How do you grip a surface that mixes nonpolar side chains, exposed backbone and charges of both signs? That was the problem posed by a patch of loops and helices on a bacterial glutaredoxin, and the binder facing it was a nanobody. All the structures and binding effects here came from computation, not measurement.

The target sequence: MKKFTIYTTNVCPYCVRAKALFDRKGFAYDELNAEDAKIREEMLAKSGGMRTVPQIFLGHIHIGGCDELYALEKDGKLDGMVEG

The starting nanobody: EVQLVESGGGLVQPGGSLRLSCAASGRIDSSYFVAWYRQAPGKGRELVAGIVLKVPTGYADSVKGRFTISRDNAKNTLYLQMNSLRPEDTAVYYCVATRFGIIGAVPLLEEDFDYWGQGTLVTVSS

In silico complex, binder last:
Amino acid sequence: MKKFTIYTTNVCPYCVRAKALFDRKGFAYDELNAEDAKIREEMLAKSGGMRTVPQIFLGHIHIGGCDELYALEKDGKLDGMVEG
Amino acid sequence: EVQLVESGGGLVQPGGSLRLSCAASGRIDSSYFVAWYRQAPGKGRELVAGIVLKVPTGYADSVKGRFTISRDNAKNTLYLQMNSLRPEDTAVYYCVATRFGIIGAVPLLEEDFDYWGQGTLVTVSS
């Protein structure tokens, strides 16, 4: 199964919501706290300059934010992406 | 078009409590992320706590369990209840607000917050 990476801060409503989906589905993820400047620079580079959190990746695929993650789950696509 | 005015700062002993208020003018609905930043002497600004409507969105690790953010929608006022205060909580506290994006995300950087109050000083002195 593929593993997510989620960039977060401690004060982020949609970060909490995205992680809740991962926990409910049993999906593995690494959480990187972008309050650290080095992690923030990494997030900006990987996201093409997006300055918001969360930023969610599955392997090399940029999922986007919380809304994009939940849309994939609603469409029934997320389990297949994790397995593929 | 949103104005934010903080109050409630002052001098307090370690272990004490203080309640900050932020009066907002203008319309603040569910499309706004509202928060408290603080800036200790000689330090950068730190996002302390956030809220959407009446629901807290999180707290900095340094204040979890001690600070509580809340909002009175009828009075259009944001509060920060600060308990068990420590000398390291000494800072100018700013009330901030911004509209956040349609992708279910909030700004990472302080420069992307649209509205800032003038700040209220909290001094925790032994």
């Amino acid at each position: 199964m593929k593993k997510f990476t989620i960039y977060t801060t401690n004060v982020c409503p949609y970060c909490v919501r995205a992680k809740a989906l991962f926990d409910r589905k049993g999906f593995a993820y690494d959480e990187l706290n972008a309050e650290d400047a080095k992690i923030r620079e990494e997030m900006l580079a990987k996201s093409g300059g997006m300055r918001t959190v969360p930023q969610i990746f599955l392997g090399h695929i940029h999922i986007g934010g919380c809304d994009e993650l939940y849309a994939l789950e609603k469409d029934g696509k997320l389990d297949g992406m994790v397995e593929g | 078009e949103v104005q934010l005015v903080e109050s409630g700062g002052g001098l307090v002993q370690p272990g004490g409590s203080l309640r900050l208020s932020c009066a907002a003018s203008g319309r603040i609905d569910s499309s706004y992320f509202v928060a408290w930043y603080r800036q200790a002497p000689g330090k950068g600004r730190e996002l302390v706590a956030g809220i959407v409507l009446k629901v807290p969105t999180g707290y900095a690790d340094s204040v979890k369990g001690r600070f509580t953010i809340s909002r009175d929608n009828a009075k259009n006022t944001l509060y920060l209840q600060m308990n068990s205060l420590r000398p390291e909580d000494t800072a100018v506290y700013y009330c901030v607000a911004t509209r956040f994006g349609i992708i279910g995300a909030v700004p990472l950087l302080e420069e992307d917050f649209d509205y800032w109050g003038q700040g209220t000083l909290v001094t925790v002195s032994s």

Numbering ran sequentially along each chain, without an antibody scheme. At the start, the binder's CDR1, CDR2 and framework L47 gathered around target V11 and P13, while CDR3 reached Y14, R40, R51, V53 and D67, among others. Each variant was built on the best design so far, the incumbent, and compared with it.

We began with I103->Y in CDR3, where isoleucine grazed target C66, D67 and E68. The predicted shift in binding was essentially none. Tyrosine only brushed D67, so the ring apparently added little, and isoleucine stayed.

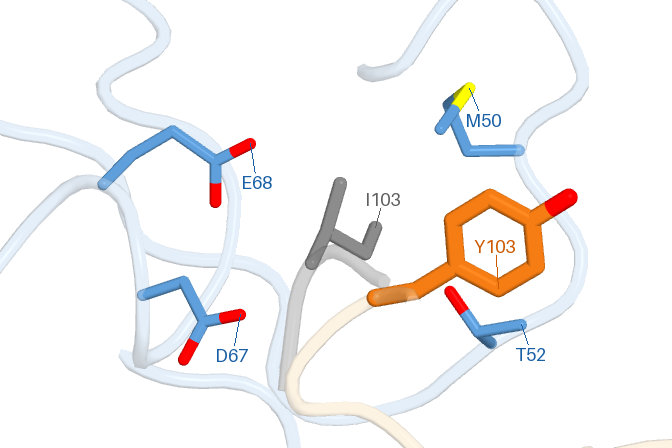
I103->Y, with the old side chain gray, the new one orange, and target M50, T52, D67 and E68 blue. Throughout, dashed lines are the polar contacts of just the one model drawn; some don't hold up in repeat predictions, and the text doesn't count them.

G104->L and V106->H came together in CDR3. Glycine's backbone hydrogen-bonded to target D67; valine lay against target C12 and P13 and paired backbones with V53. This form was predicted to grip less tightly. It had no reliable pose, so neither edit could be singled out.

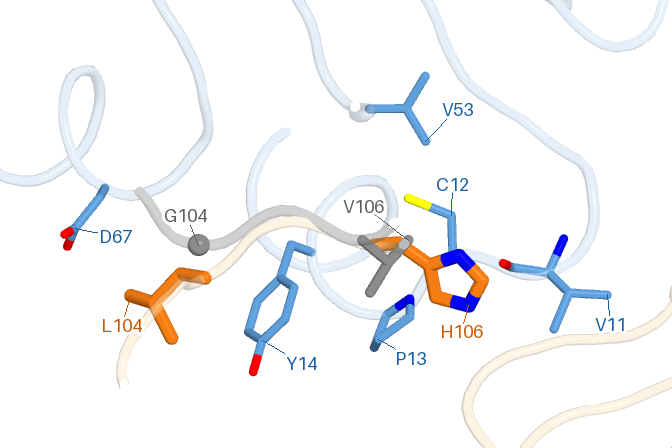
G104->L and V106->H beside target C12, P13, V53 and D67.

T57->N replaced a CDR2 threonine resting on target P13. Against the target, this variant showed no real change in computed affinity and was set aside. Asparagine merely skimmed P13, but new packing by binder V52 and V55 may have offset the contacts lost.

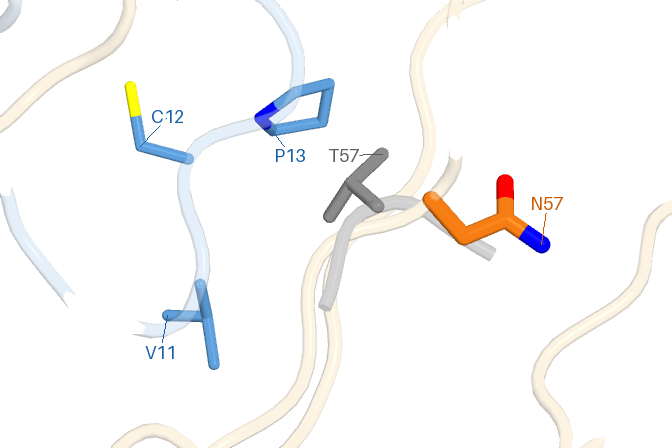
T57->N near target V11, C12 and P13.

T57->G removed that same side chain from target P13 altogether. The modelled hold was neither tighter nor looser, and threonine remained. Glycine made no lasting contact while other contacts rearranged, suggesting that the side chain was dispensable.

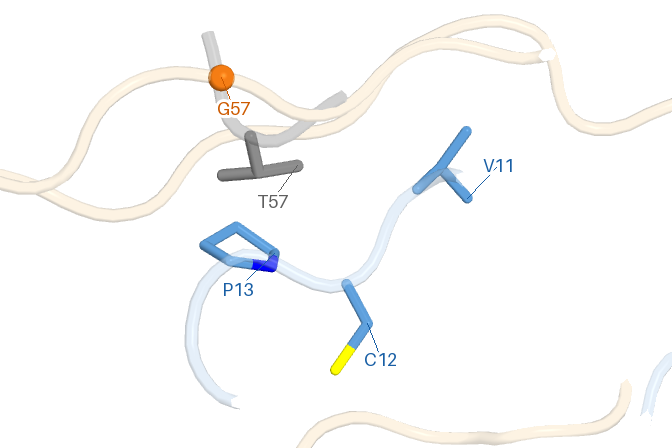
T57->G near target V11, C12 and P13.

F33->Y was paired with I103->V. The CDR1 phenylalanine covered target V11 and P13, while the isoleucine grazed C66 through E68. Following these edits, the binder was expected to bind less tightly. Its placement was too uncertain for contacts to explain why.

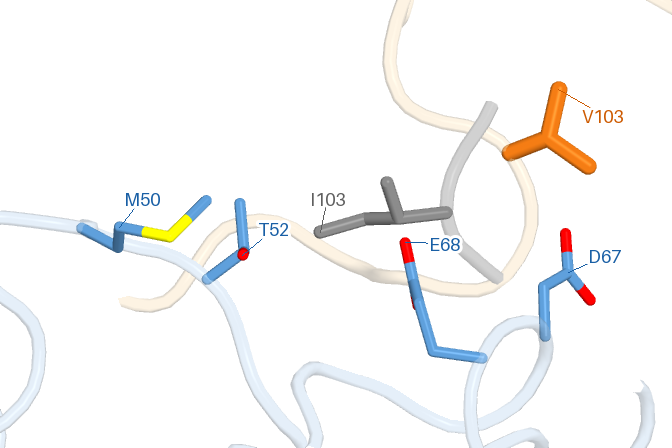
I103->V beside target M50, T52, D67 and E68.

Y59->H and G104->I changed a CDR2 tyrosine that brushed target N10 and V11, and the glycine bonded to target D67. The prediction was weaker binding than the incumbent's. No dependable pose emerged; bulk at binder position 104 was a suspect, but had not been isolated.

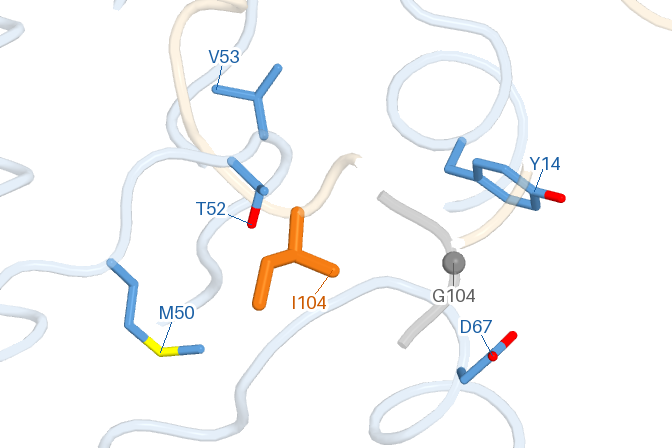
G104->I laid onto the earlier design's pose, with target Y14, T52, V53 and D67.

P56->G replaced a CDR2 proline that had no stable contact with the target. Predicted binding moved sharply upward, making this the incumbent. Glycine only grazed target P13, but binder V55 settled onto P13 and Y14, while binder F33, T57 and V106 each lost some packing. Removing the rigid proline probably let the loop reseat.

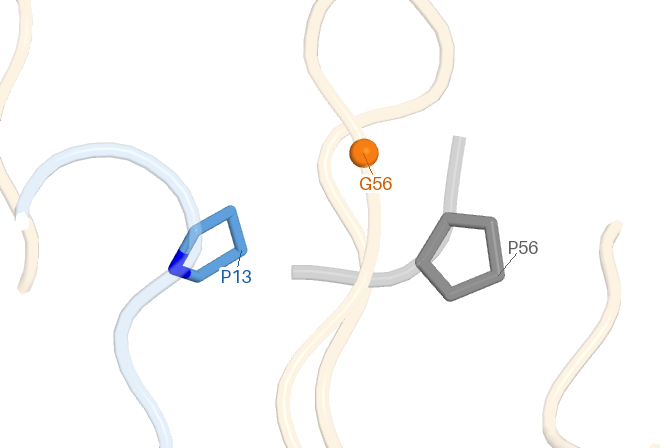
P56->G near target P13, with the old binder laid onto the new pose.

G101->W altered a CDR3 glycine that likewise lacked a steady partner. The tryptophan form was modelled to grip less tightly and was dropped. The ring found no lasting contact either, and binder V52 gained packing on target Y14, so the contacts left the loss unexplained.

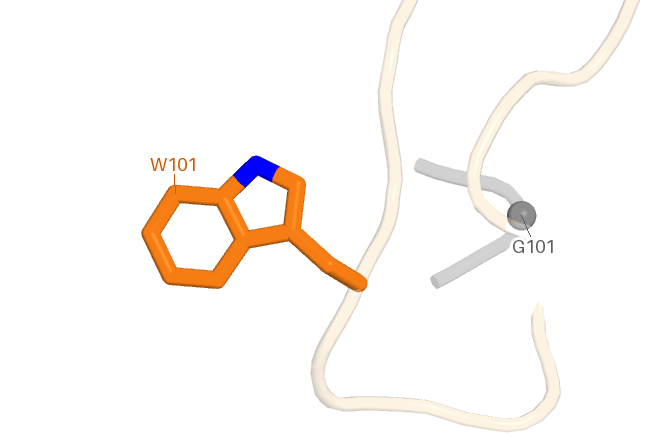
G101->W, with the old binder laid onto the new pose and no target residue close enough to draw.

L108->F changed a CDR3 leucine that lay against target A34 and R40 and shared a backbone hydrogen bond with R51. This variant showed a gain in computed affinity and was kept. Phenylalanine gave up that bond but retained the packing and added target T9, M43, T52 and V53. The larger ring seemed to fill a pocket that leucine had only partly occupied.

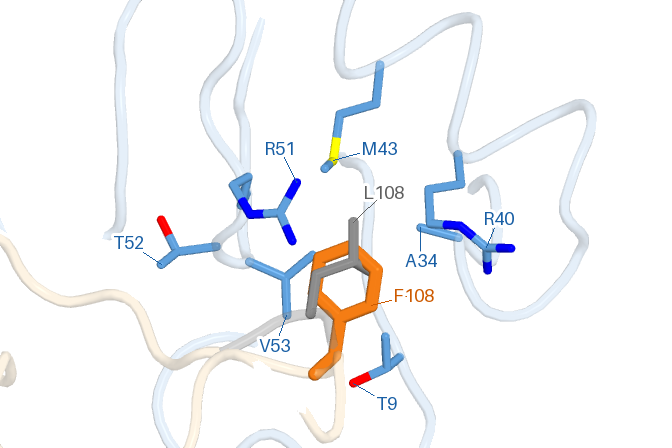
L108->F among target T9, A34, R40, M43, T52 and V53.

G58->A added a methyl group in CDR2, where glycine lightly touched target N10 through P13. The predicted hold became tighter, and the edit was carried forward. Alanine nestled against V11, C12 and P13, plausibly closing a small nonpolar gap.

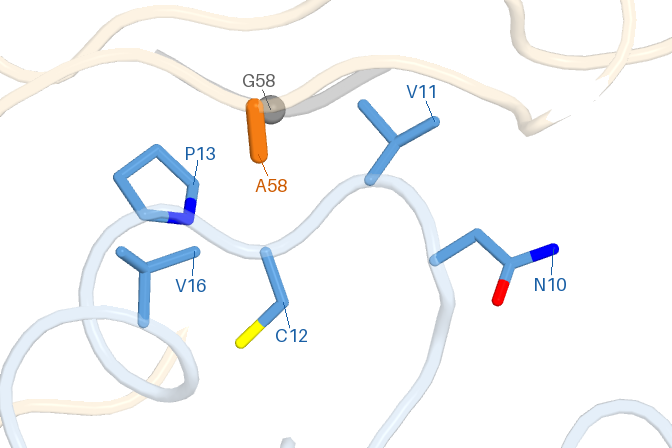
G58->A beside target N10, V11, C12, P13 and V16.

I103->R revisited the isoleucine, which now skimmed target M50, T52 and G65 through E68. Following this edit, the binder was expected to bind more tightly, and it became the incumbent. Arginine only brushed D67 and E68, with no salt bridge. General attraction to those acidic residues, which tyrosine could not offer, was a likely reason.

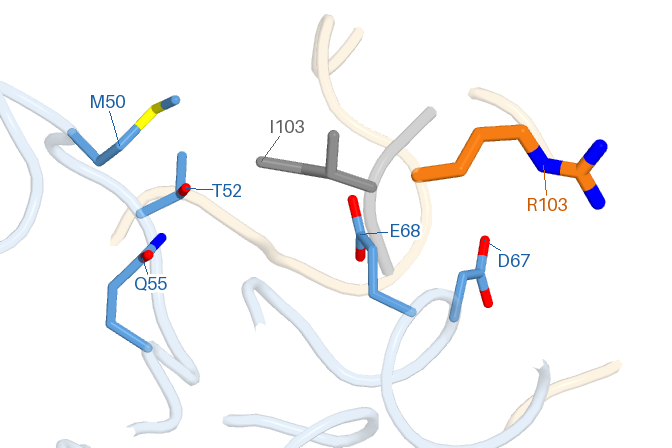
I103->R near target M50, T52, D67 and E68.

T57->G was then combined with F100->L. The threonine by now only grazed target P13 and V16, and the CDR3 phenylalanine leaned on target Y14. The pair was predicted to bind more strongly than the incumbent, and both edits were kept. Glycine and leucine made only glancing contact with P13 and Y14, respectively, while binder V55 reached target R17. CDR2 may have settled further, but T57->G alone had been neutral on an earlier design, and neither edit could claim the credit.

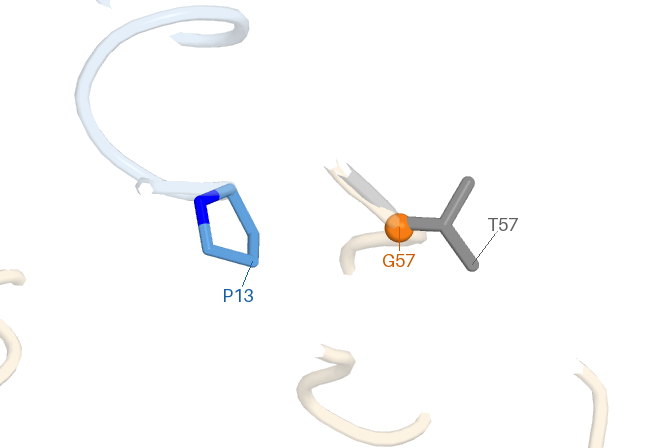
T57->G beside target P13.

G104->Y replaced the glycine whose backbone now hydrogen-bonded to both target C66 and D67. Predicted binding moved steeply downward, so glycine stayed. Tyrosine pressed against D67, but both bonds vanished, and binder I102 lost its packing on target M50. A bulky side chain probably held the backbone away, which also fitted the earlier leucine and isoleucine variants.

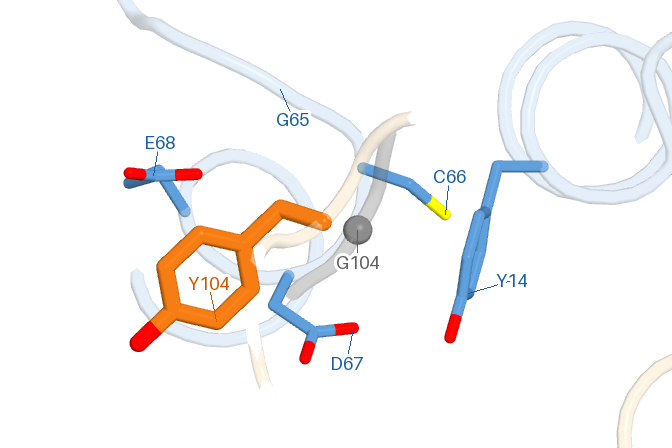
G104->Y with target Y14, G65, C66, D67 and E68.

F108->Y added a hydroxyl to the ring seated among target T9, A34, R40, M43, T52 and V53. This form was computed to grip less tightly, and phenylalanine was retained. Tyrosine traded A34 for R51, and binder L109 slipped off R40. The pocket apparently accommodated the longer, polar tip poorly.

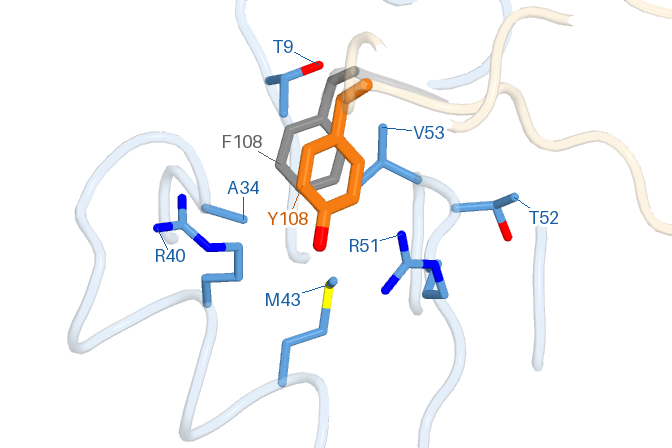
F108->Y among target T9, A34, R40, M43 and R51.

A58->W enlarged the alanine tucked against target V11, C12 and P13. This variant showed a large loss in predicted affinity and was discarded. Tryptophan kept those partners and added V16, but binder V52 lost target P13, and binder V55 lost target R17. A space suited to a methyl group had probably been wedged open.

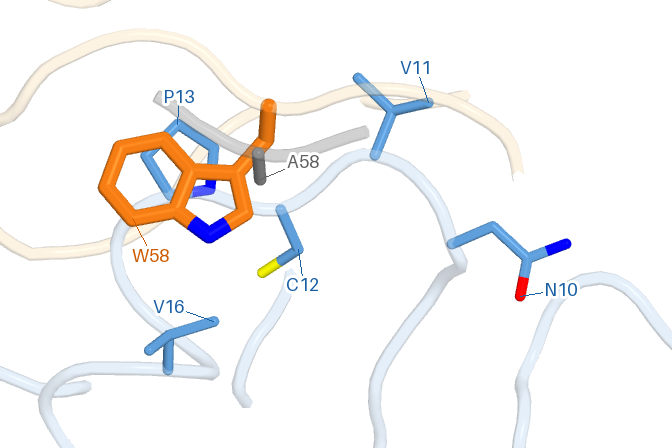
A58->W beside target V11, C12, P13 and V16.

L109->G stripped away a CDR3 side chain that lay against target R40. The modelled hold became far looser, and the incumbent stood. Glycine made no steady contact, and despite some new contacts elsewhere, binder I102, A105 and F108 lost their packing on target M50, V53 and A34, respectively. Leucine had presumably braced the loop as well as covering R40.

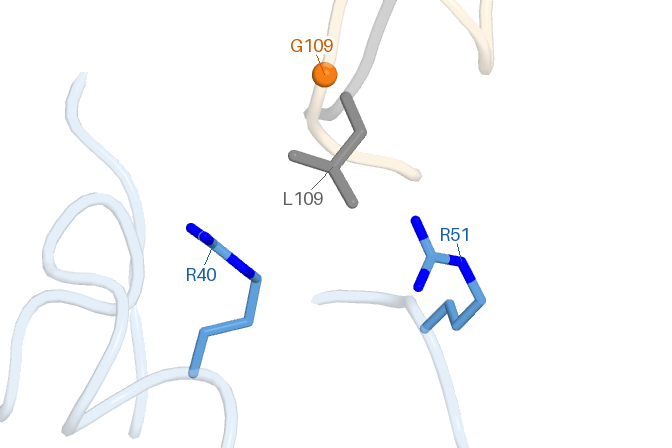
L109->G near target R40 and R51.

The best design overall carried P56->G, T57->G, G58->A, F100->L, I103->R and L108->F, and was predicted to bind far better than the start.

Its sequence: EVQLVESGGGLVQPGGSLRLSCAASGRIDSSYFVAWYRQAPGKGRELVAGIVLKVGGAYADSVKGRFTISRDNAKNTLYLQMNSLRPEDTAVYYCVATRLGIRGAVPFLEEDFDYWGQGTLVTVSS

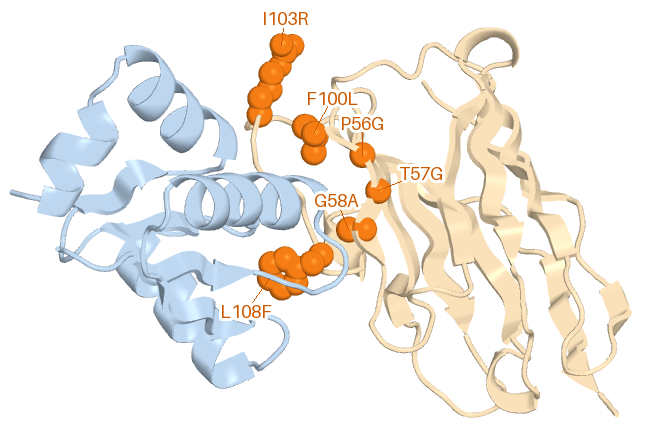
The whole final complex, with the target pale blue, the binder pale orange, and side chains that differ from the start as orange spheres.

So what did this target want? Around target V11, C12, P13 and Y14, the predictions favored a close nonpolar cover from binder F33, L47, V52, V55, A58 and V106. Position 58 did best with alanine, and position 56 did better with flexible glycine than with proline.

In CDR3, they favored backbone hydrogen bonds from binder G104 to target C66 and D67, and from binder V106 to target V53. They preferred a nonpolar aromatic ring at binder 108, leucine beside it at 109, and arginine at 103 near the target's acidic pair. Binder E111 and D112 formed salt bridges with target R51 in both the starting and final models, although no edit tested them.

The things to avoid, by these predictions, were bulk at binder 58 or 104, tryptophan at 101, a hydroxyl on the ring at 108, and loss of the side chain at 109. Added size appeared to pay where it filled an existing space without displacing neighboring contacts.